The target is a WYL domain-containing protein from Bacillota, possibly a single domain of it: MPVNINFFRRSLCKNIFNAHQARWIRERTWHHSQQIEENPDGSLILTLKVSSLDAVKRWVMSFGAHAEVLSPPELQKEIKSDLQKMLQFYSN

The starting design is a 90-residue minibinder: MITLTFGDKESIVREDDSSLEAIREIARAYQKAHELRRELAREAARRRARAEGRPLKPLEEEEVLEEVEEIFAAQLRAAIRRFLRERAAQ

Predicted starting complex, target first:
């Protein structure tokens, strides 16, 4: 039975920015591992390879509705949970 | 078959698992020191930003961890390879 043990793991984190935000995102190097894919509609996908998702979560959420995490699923779930709680603060 | 992965470093592949628990113990010892080194590197980044009179850049703490992670992966891989060579010589 195969056994795979990863002693140091980096996660690929894919984020898509709408056309409005993409103009600002491409102007800076946010992380040395970043790779940028530009889409015809002006939106931009920025991929990071990081060992911790905590800082990436704070960073991507700072852009509000202009940014969406496409992967990994555990980061999407954390953001969804936070957004559900935040929505309660603003829902009458 | 056992595949041991160390970030971007070349993996170690083994046919048997007779040394697996010892390898895990070596990794646990290195991981503990590594967590301390990661936090010290983050703290050093925060200290540098304060000394320069500027805020931390977004993701700056994660950026400074790259070297720490590379060193850890290399050190752990070397330690495990040394252990396996010594065991094979017996």
């Amino acid at each position: 039975m195969p056994v795979n043990i990863n002693f140091f793991r980096r996660s690929l984190c894919k984020n898509i920015f709408n056309a409005h935000q993409a103009r600002w995102i491409r102007e800076r190097t946010w992380h040395h591992s970043q790779q940028i894919e530009e889409n015809p509609d002006g939106s931009l996908i920025l991929t990071l390879k990081v060992s911790s998702l905590d800082a990436v979560k704070r960073w991507v959420m700072s852009f509000g509705a202009h940014a969406e995490v496409l992967s990994p699923p555990e980061l999407q779930k954390e953001i969804k949970s936070d957004l559900q709680k935040m929505l309660q603060f603003y829902s009458n | 078959m056992i595949t041991l992965t160390f970030g971007d470093k070349e993996s170690i592949v083994r046919e048997d698992d007779s040394s697996l628990e010892a390898i895990r113990e070596i990794a646990r010892a290195y991981q503990k020191a590594h967590e301390l080194r990661r936090e010290l590197a983050r703290e050093a980044a925060r200290r540098r930003a304060r000394a320069e009179g500027r805020p931390l850049k977004p993701l700056e703490e994660e950026e400074v961890l790259e070297e720490v992670e590379e060193i850890f992966a290399a050190q752990l891989r070397a330690a495990i390879r040394r252990f396996l060579r010594e065991r094979a010589a017996q």

The site includes the target's strand from Val3 to Phe7, the following loop with Phe8 and Arg10, and a largely hydrophobic patch around Trp30, Val56 and Trp59, near the polar His31, Ser51 and Ser52. All structures and binding effects here are computed, and none has been measured.

What follows from T5E in the binder's strand and R38K in its first helix?

Prediction: The design ranks about the same, so the start remains the working design. Glu5 keeps threonine's backbone hydrogen bonds to target Ile5 and Phe7, which need no particular side chain. Lys38 gives up only a marginal contact with target Ser52.

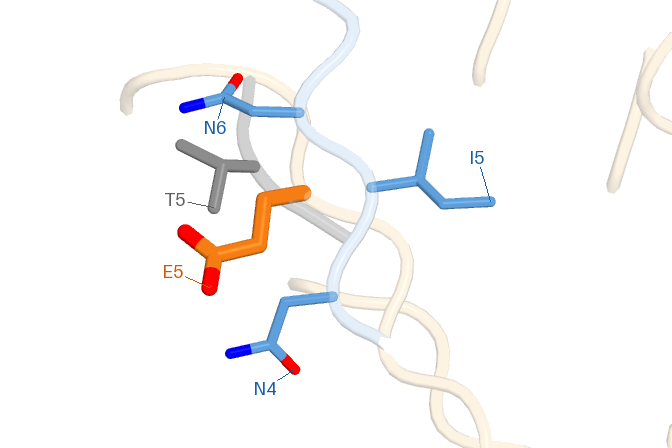
T5E beside target Asn4, Ile5 and Asn6, with the old side chain gray, the new one orange and target residues blue. Dashes in these pictures mark polar contacts in a single prediction; the text follows the consensus of the predictions, so the two can differ.

How does L65I, in the binder's second helix, compare?

Prediction: It is level by the score and is not kept. Leucine and its isomer isoleucine both merely graze target Ser51, so there seems little to gain or lose.

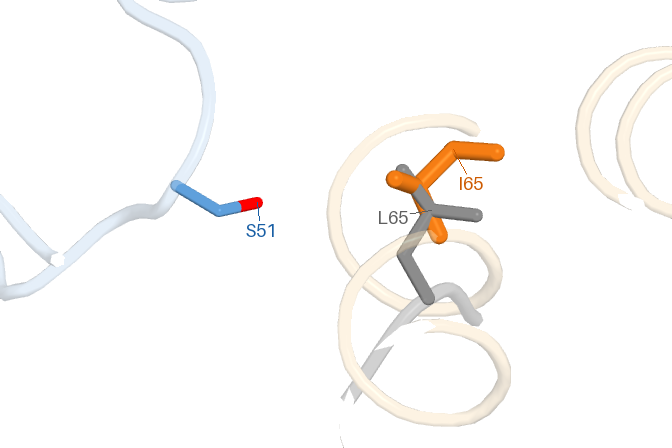
L65I beside target Ser51.

What does E69Q do in the same helix?

Prediction: Binding is about as likely, by the model, and Glu69 stays. Glutamate rests against target Phe8 and Ser51, whereas the neutral glutamine hydrogen-bonds to Ser51, apparently an even trade.

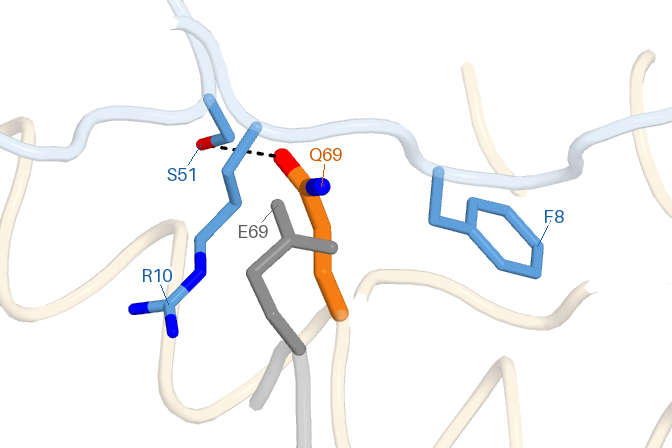
E69Q with target Phe8, Arg10 and Ser51.

What if the second helix takes E62D and E70I together?

Prediction: This ranks better and becomes the working design. Glu62 lay against target Ser52; the shorter Asp62 touches target Val50 and hydrogen-bonds to His31 and the backbone of Ser51 and Ser52. Ile70 exchanges glutamate's salt bridge to target Arg10 for hydrophobic contact with Phe8. Either edit could account for the gain.

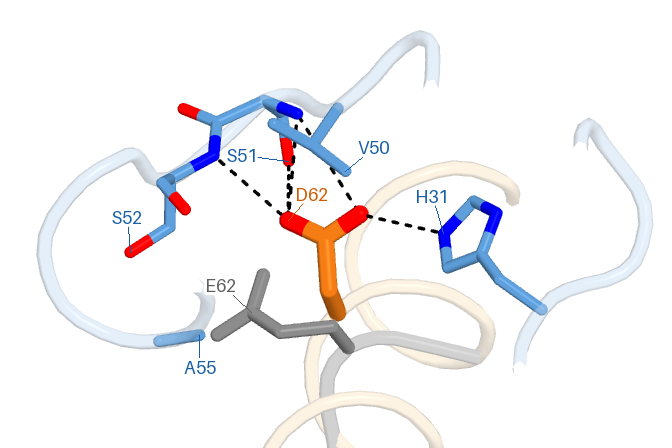
E62D among target His31, Val50, Ser51 and Ser52.

How does L59F, in the loop before the binder's second helix, fare?

Prediction: It is inferior by the score and is set aside. Leu59 nestles among target Trp30, His31, Leu48, Val56 and Trp59, and phenylalanine also reaches Val50 and Ala55. However, binder Glu63 loses target His31 and His32, and binder Ile70 leaves target Phe8. In this design, accommodating the ring may displace the adjoining helix.

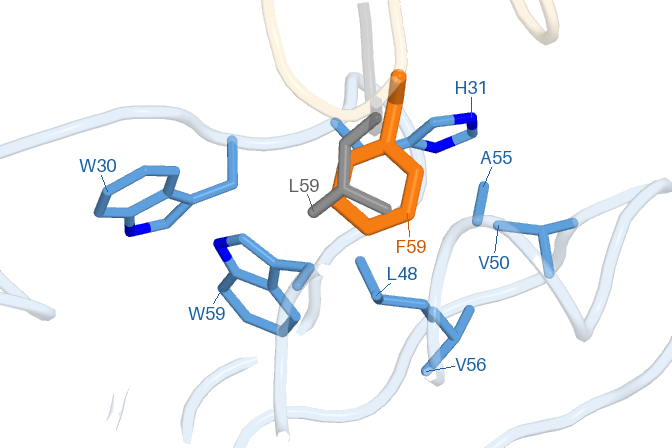
L59F among target Trp30, His31, Leu48, Val56 and Trp59.

What is the effect of F6M in the binder's strand?

Prediction: The design ranks worse, so Phe6 stays. Methionine keeps the contact with target Phe7 and adds Phe8, but its flexible chain may be a poorer partner for Phe7 than a rigid aromatic ring.

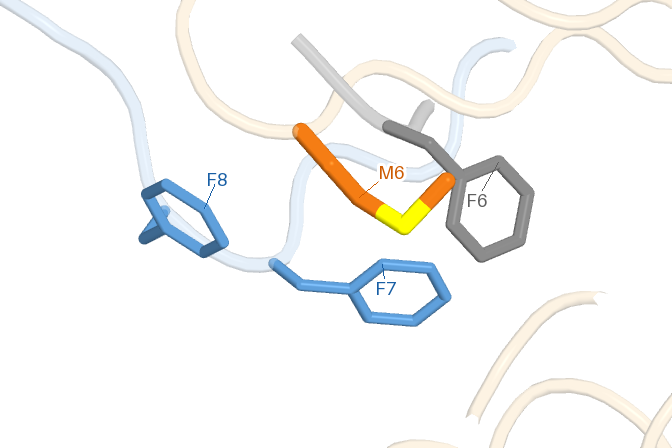
F6M beside target Phe7 and Phe8.

What happens with D62N and A73S, both in the second helix?

Prediction: By the model, binding is far less likely, and both edits are dropped. No reliable complex emerges, leaving only the old contacts as clues. Asparagine may disturb Asp62's hydrogen bonds to target His31, Ser51 and Ser52, while serine puts a hydroxyl where Ala73 met the nonpolar ring of target Phe8.

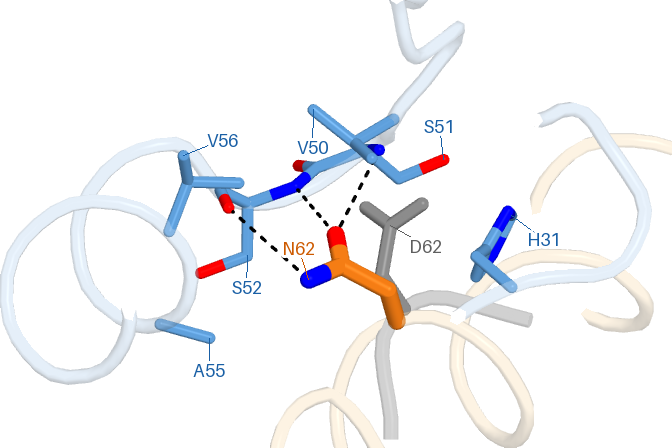
D62N with target His31, Val50, Ser51 and Ser52.

How does F6M in the strand combine with the loop edits D8N and L59F?

Prediction: The combination ranks far worse and is discarded. The binder cannot be placed with confidence. Asn8 lacks the charge behind Asp8's salt bridge to target Arg10, but the other edits each hurt this working design alone, so D8N cannot be singled out.

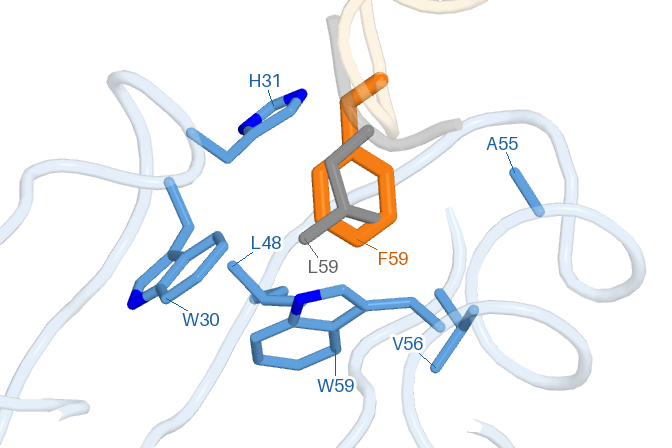
L59F with target Trp30, His31, Val56 and Trp59.

What about L59D in the binder's loop?

Prediction: It is far inferior by the score and is not kept. The bound arrangement is uncertain. Leucine sat against target Trp30, Leu48, Val56 and Trp59, and burying a short, charged side chain there would probably be costly.

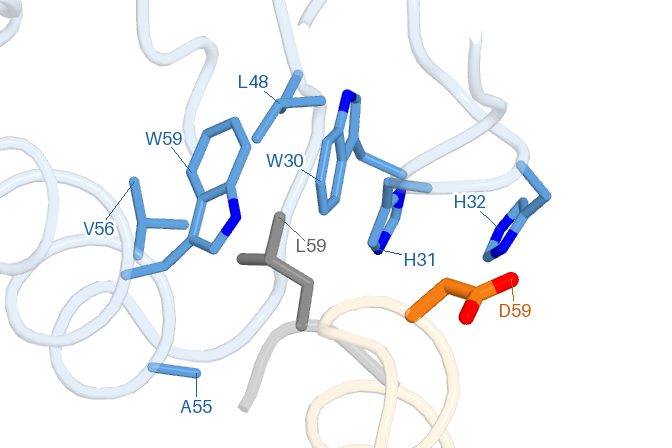
L59D with target Trp30, Leu48, Val56 and Trp59.

What does H34V do in the binder's first helix?

Prediction: This design is more likely to bind, by the model, and becomes the working design. His34 had no consistent partner on the target, whereas Val34 meets target Phe8. Binder Gln31 also reaches that ring as Ile70 leaves it, and binder Gly7 gains a backbone hydrogen bond to target Phe7. A compact hydrophobic side chain seems to help seat Phe8.

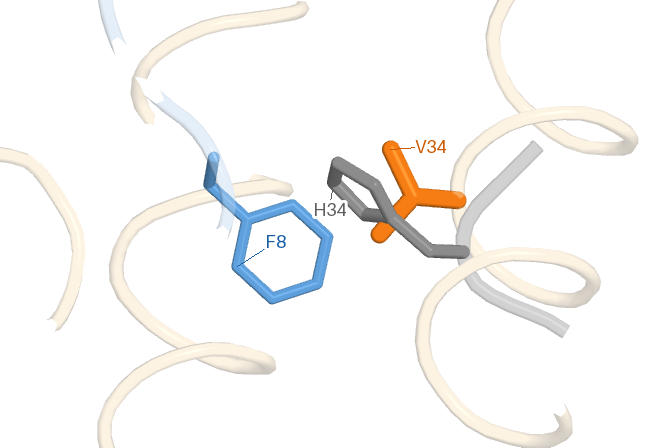
H34V beside target Phe8, with the old binder laid onto the new pose.

What results from T5D in the strand, with R38K and D62E in the helices?

Prediction: The design ranks far worse, and none of the edits is kept. Asp5 retains the strand pairing, Lys38 loses faint contacts with target Ser51 and Ser52, and Glu62 still bonds to their backbone but loses the hydrogen bond to target His31. Binder Gly7 also loses its bond to target Phe7. Aspartate's poor fit to strands or glutamate's extra length could contribute; R38K was tolerated earlier alongside T5E.

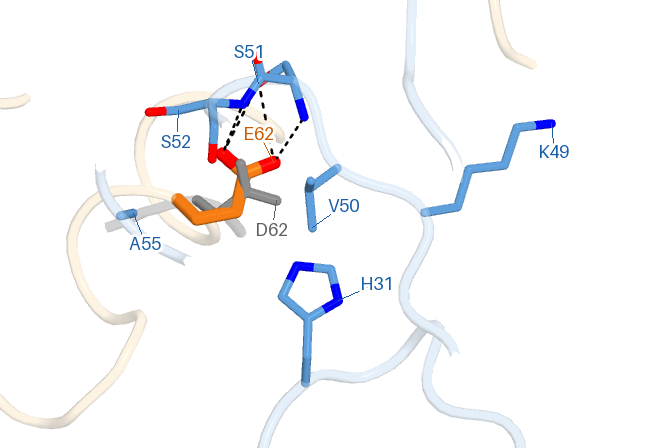
D62E among target His31, Val50, Ser51 and Ser52.

How do T3Q and F6M fare together in the strand?

Prediction: Binding is less likely, by the model, so the working design stands. Gln3 keeps the backbone bonds to target Val3 and Ile5, and Met6 still touches target Phe7, though binder Phe72 loses target Phe8. The decline is consistent with that of F6M alone.

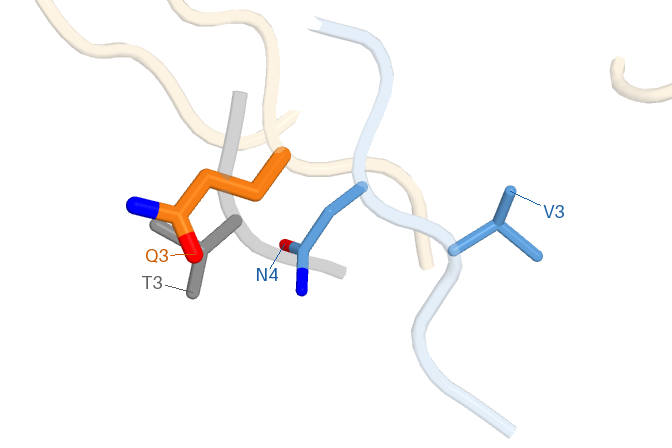
T3Q beside target Val3 and Asn4.

What happens with T3V in the strand and G7W just beyond it?

Prediction: By the score, the pair is far inferior and is dropped. No dependable pose is found. Thr3 paired with target Val3 and Ile5, and Gly7 with target Phe7. Valine generally suits strands, so crowding by tryptophan is the likelier cause, although neither edit is isolated.

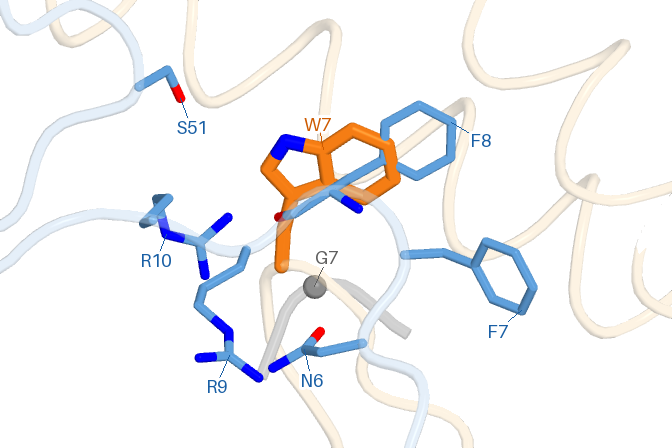
G7W laid onto the earlier design's pose, near target Asn6, Phe7, Phe8 and Arg10.

How do the loop edits D8N and L59F combine with I70D in the second helix?

Prediction: The design ranks better, and all three edits enter the working design. Ile70 only brushed target Arg10, while Asp70 forms a salt bridge with it. Asn8 loses a salt bridge to target Lys49 but keeps hydrogen bonds to target Asn6 and the Arg10 backbone. Phe59 adds target Leu48 and Val56 to leucine's current contacts, and binder Glu66 gains hydrogen bonds to target Arg10 and His31. Since L59F alone hurt an earlier design, its effect may depend on its surroundings, or the other edits may outweigh it.

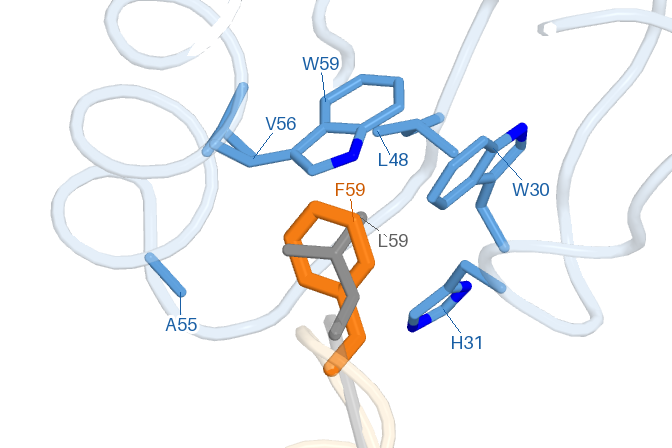
L59F among target Trp30, Leu48, Val56 and Trp59.

What does T3Q do alone in the strand?

Prediction: It ranks about the same, and Thr3 stays. Glutamine loses threonine's hydrogen bond to target Asn4 but preserves the backbone pairing with Val3 and Ile5, which appears to matter more.

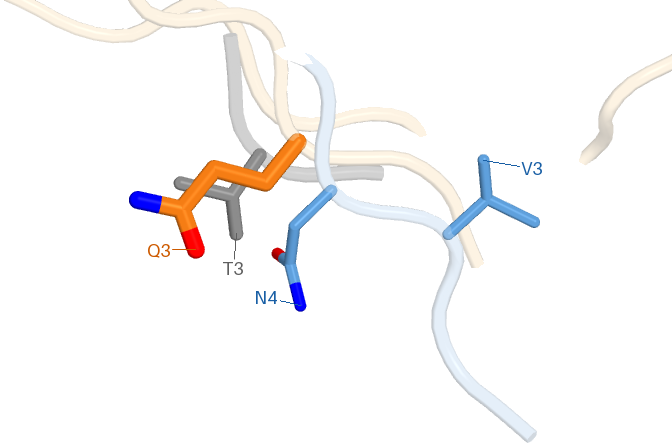
T3Q beside target Val3 and Asn4.

What follows from M1S at the binder's tip, F6Y in its strand and E69D in its second helix?

Prediction: The design is far less likely to bind, by the model, and is not kept. Ser1 retains the backbone bond to target Val3, and Tyr6 still meets target Phe7. The shorter Asp69 stays against target Phe8 but loses the salt bridge to Arg10, while binder Asn8 loses its hydrogen bonds to target Asn6 and Arg10. These polar losses may explain the drop, though no single edit can be blamed.

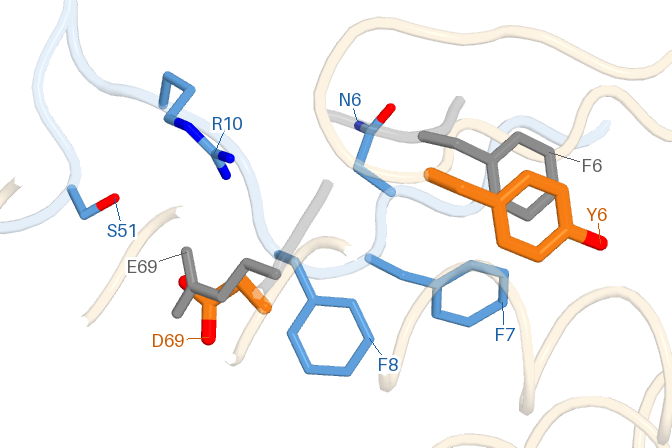
E69D and F6Y with target Asn6, Phe7, Phe8 and Arg10.

The best design overall carries D8N, H34V, L59F, E62D and E70D relative to the start, ranks far better than it, and has a confidently predicted interface: MITLTFGNKESIVREDDSSLEAIREIARAYQKAVELRRELAREAARRRARAEGRPLKPFEEDEVLEEVEDIFAAQLRAAIRRFLRERAAQ

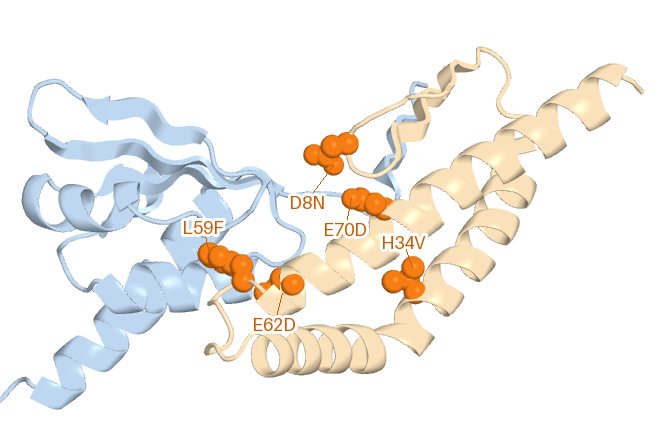
The final complex, with the target pale blue, the binder pale orange and side chains that differ from the start as orange spheres.

The predictions favor a binder that pairs its backbone with the target's strand through positions 1, 3, 5 and 7. Glutamine is tolerated at 3 and glutamate at 5, while glycine is the safer choice at 7. The target's exposed rings call for nonpolar cover: binder Leu4, Phe6, Ala27 and Leu76 for target Phe7, and binder Val34, Phe72 and Ala73 for target Phe8. Binder position 59 needs a large hydrophobic side chain against target Trp30 and Trp59, either leucine or phenylalanine depending on context.

Around target Arg10, the favored design has acidic side chains at binder positions 69 and 70 and hydrogen bonds from Asn8 and Glu66, while binder Glu63 engages target His31 and His32. Aspartate is the best-supported choice at binder position 62, although it is never tested alone and is not among the final contacts. The predictions argue against methionine at 6 and aspartate at 59. Less directly, from combined edits, they also discourage bulk at 7, aspartate at 5, a shortened acid at 69 and a polar residue at 73.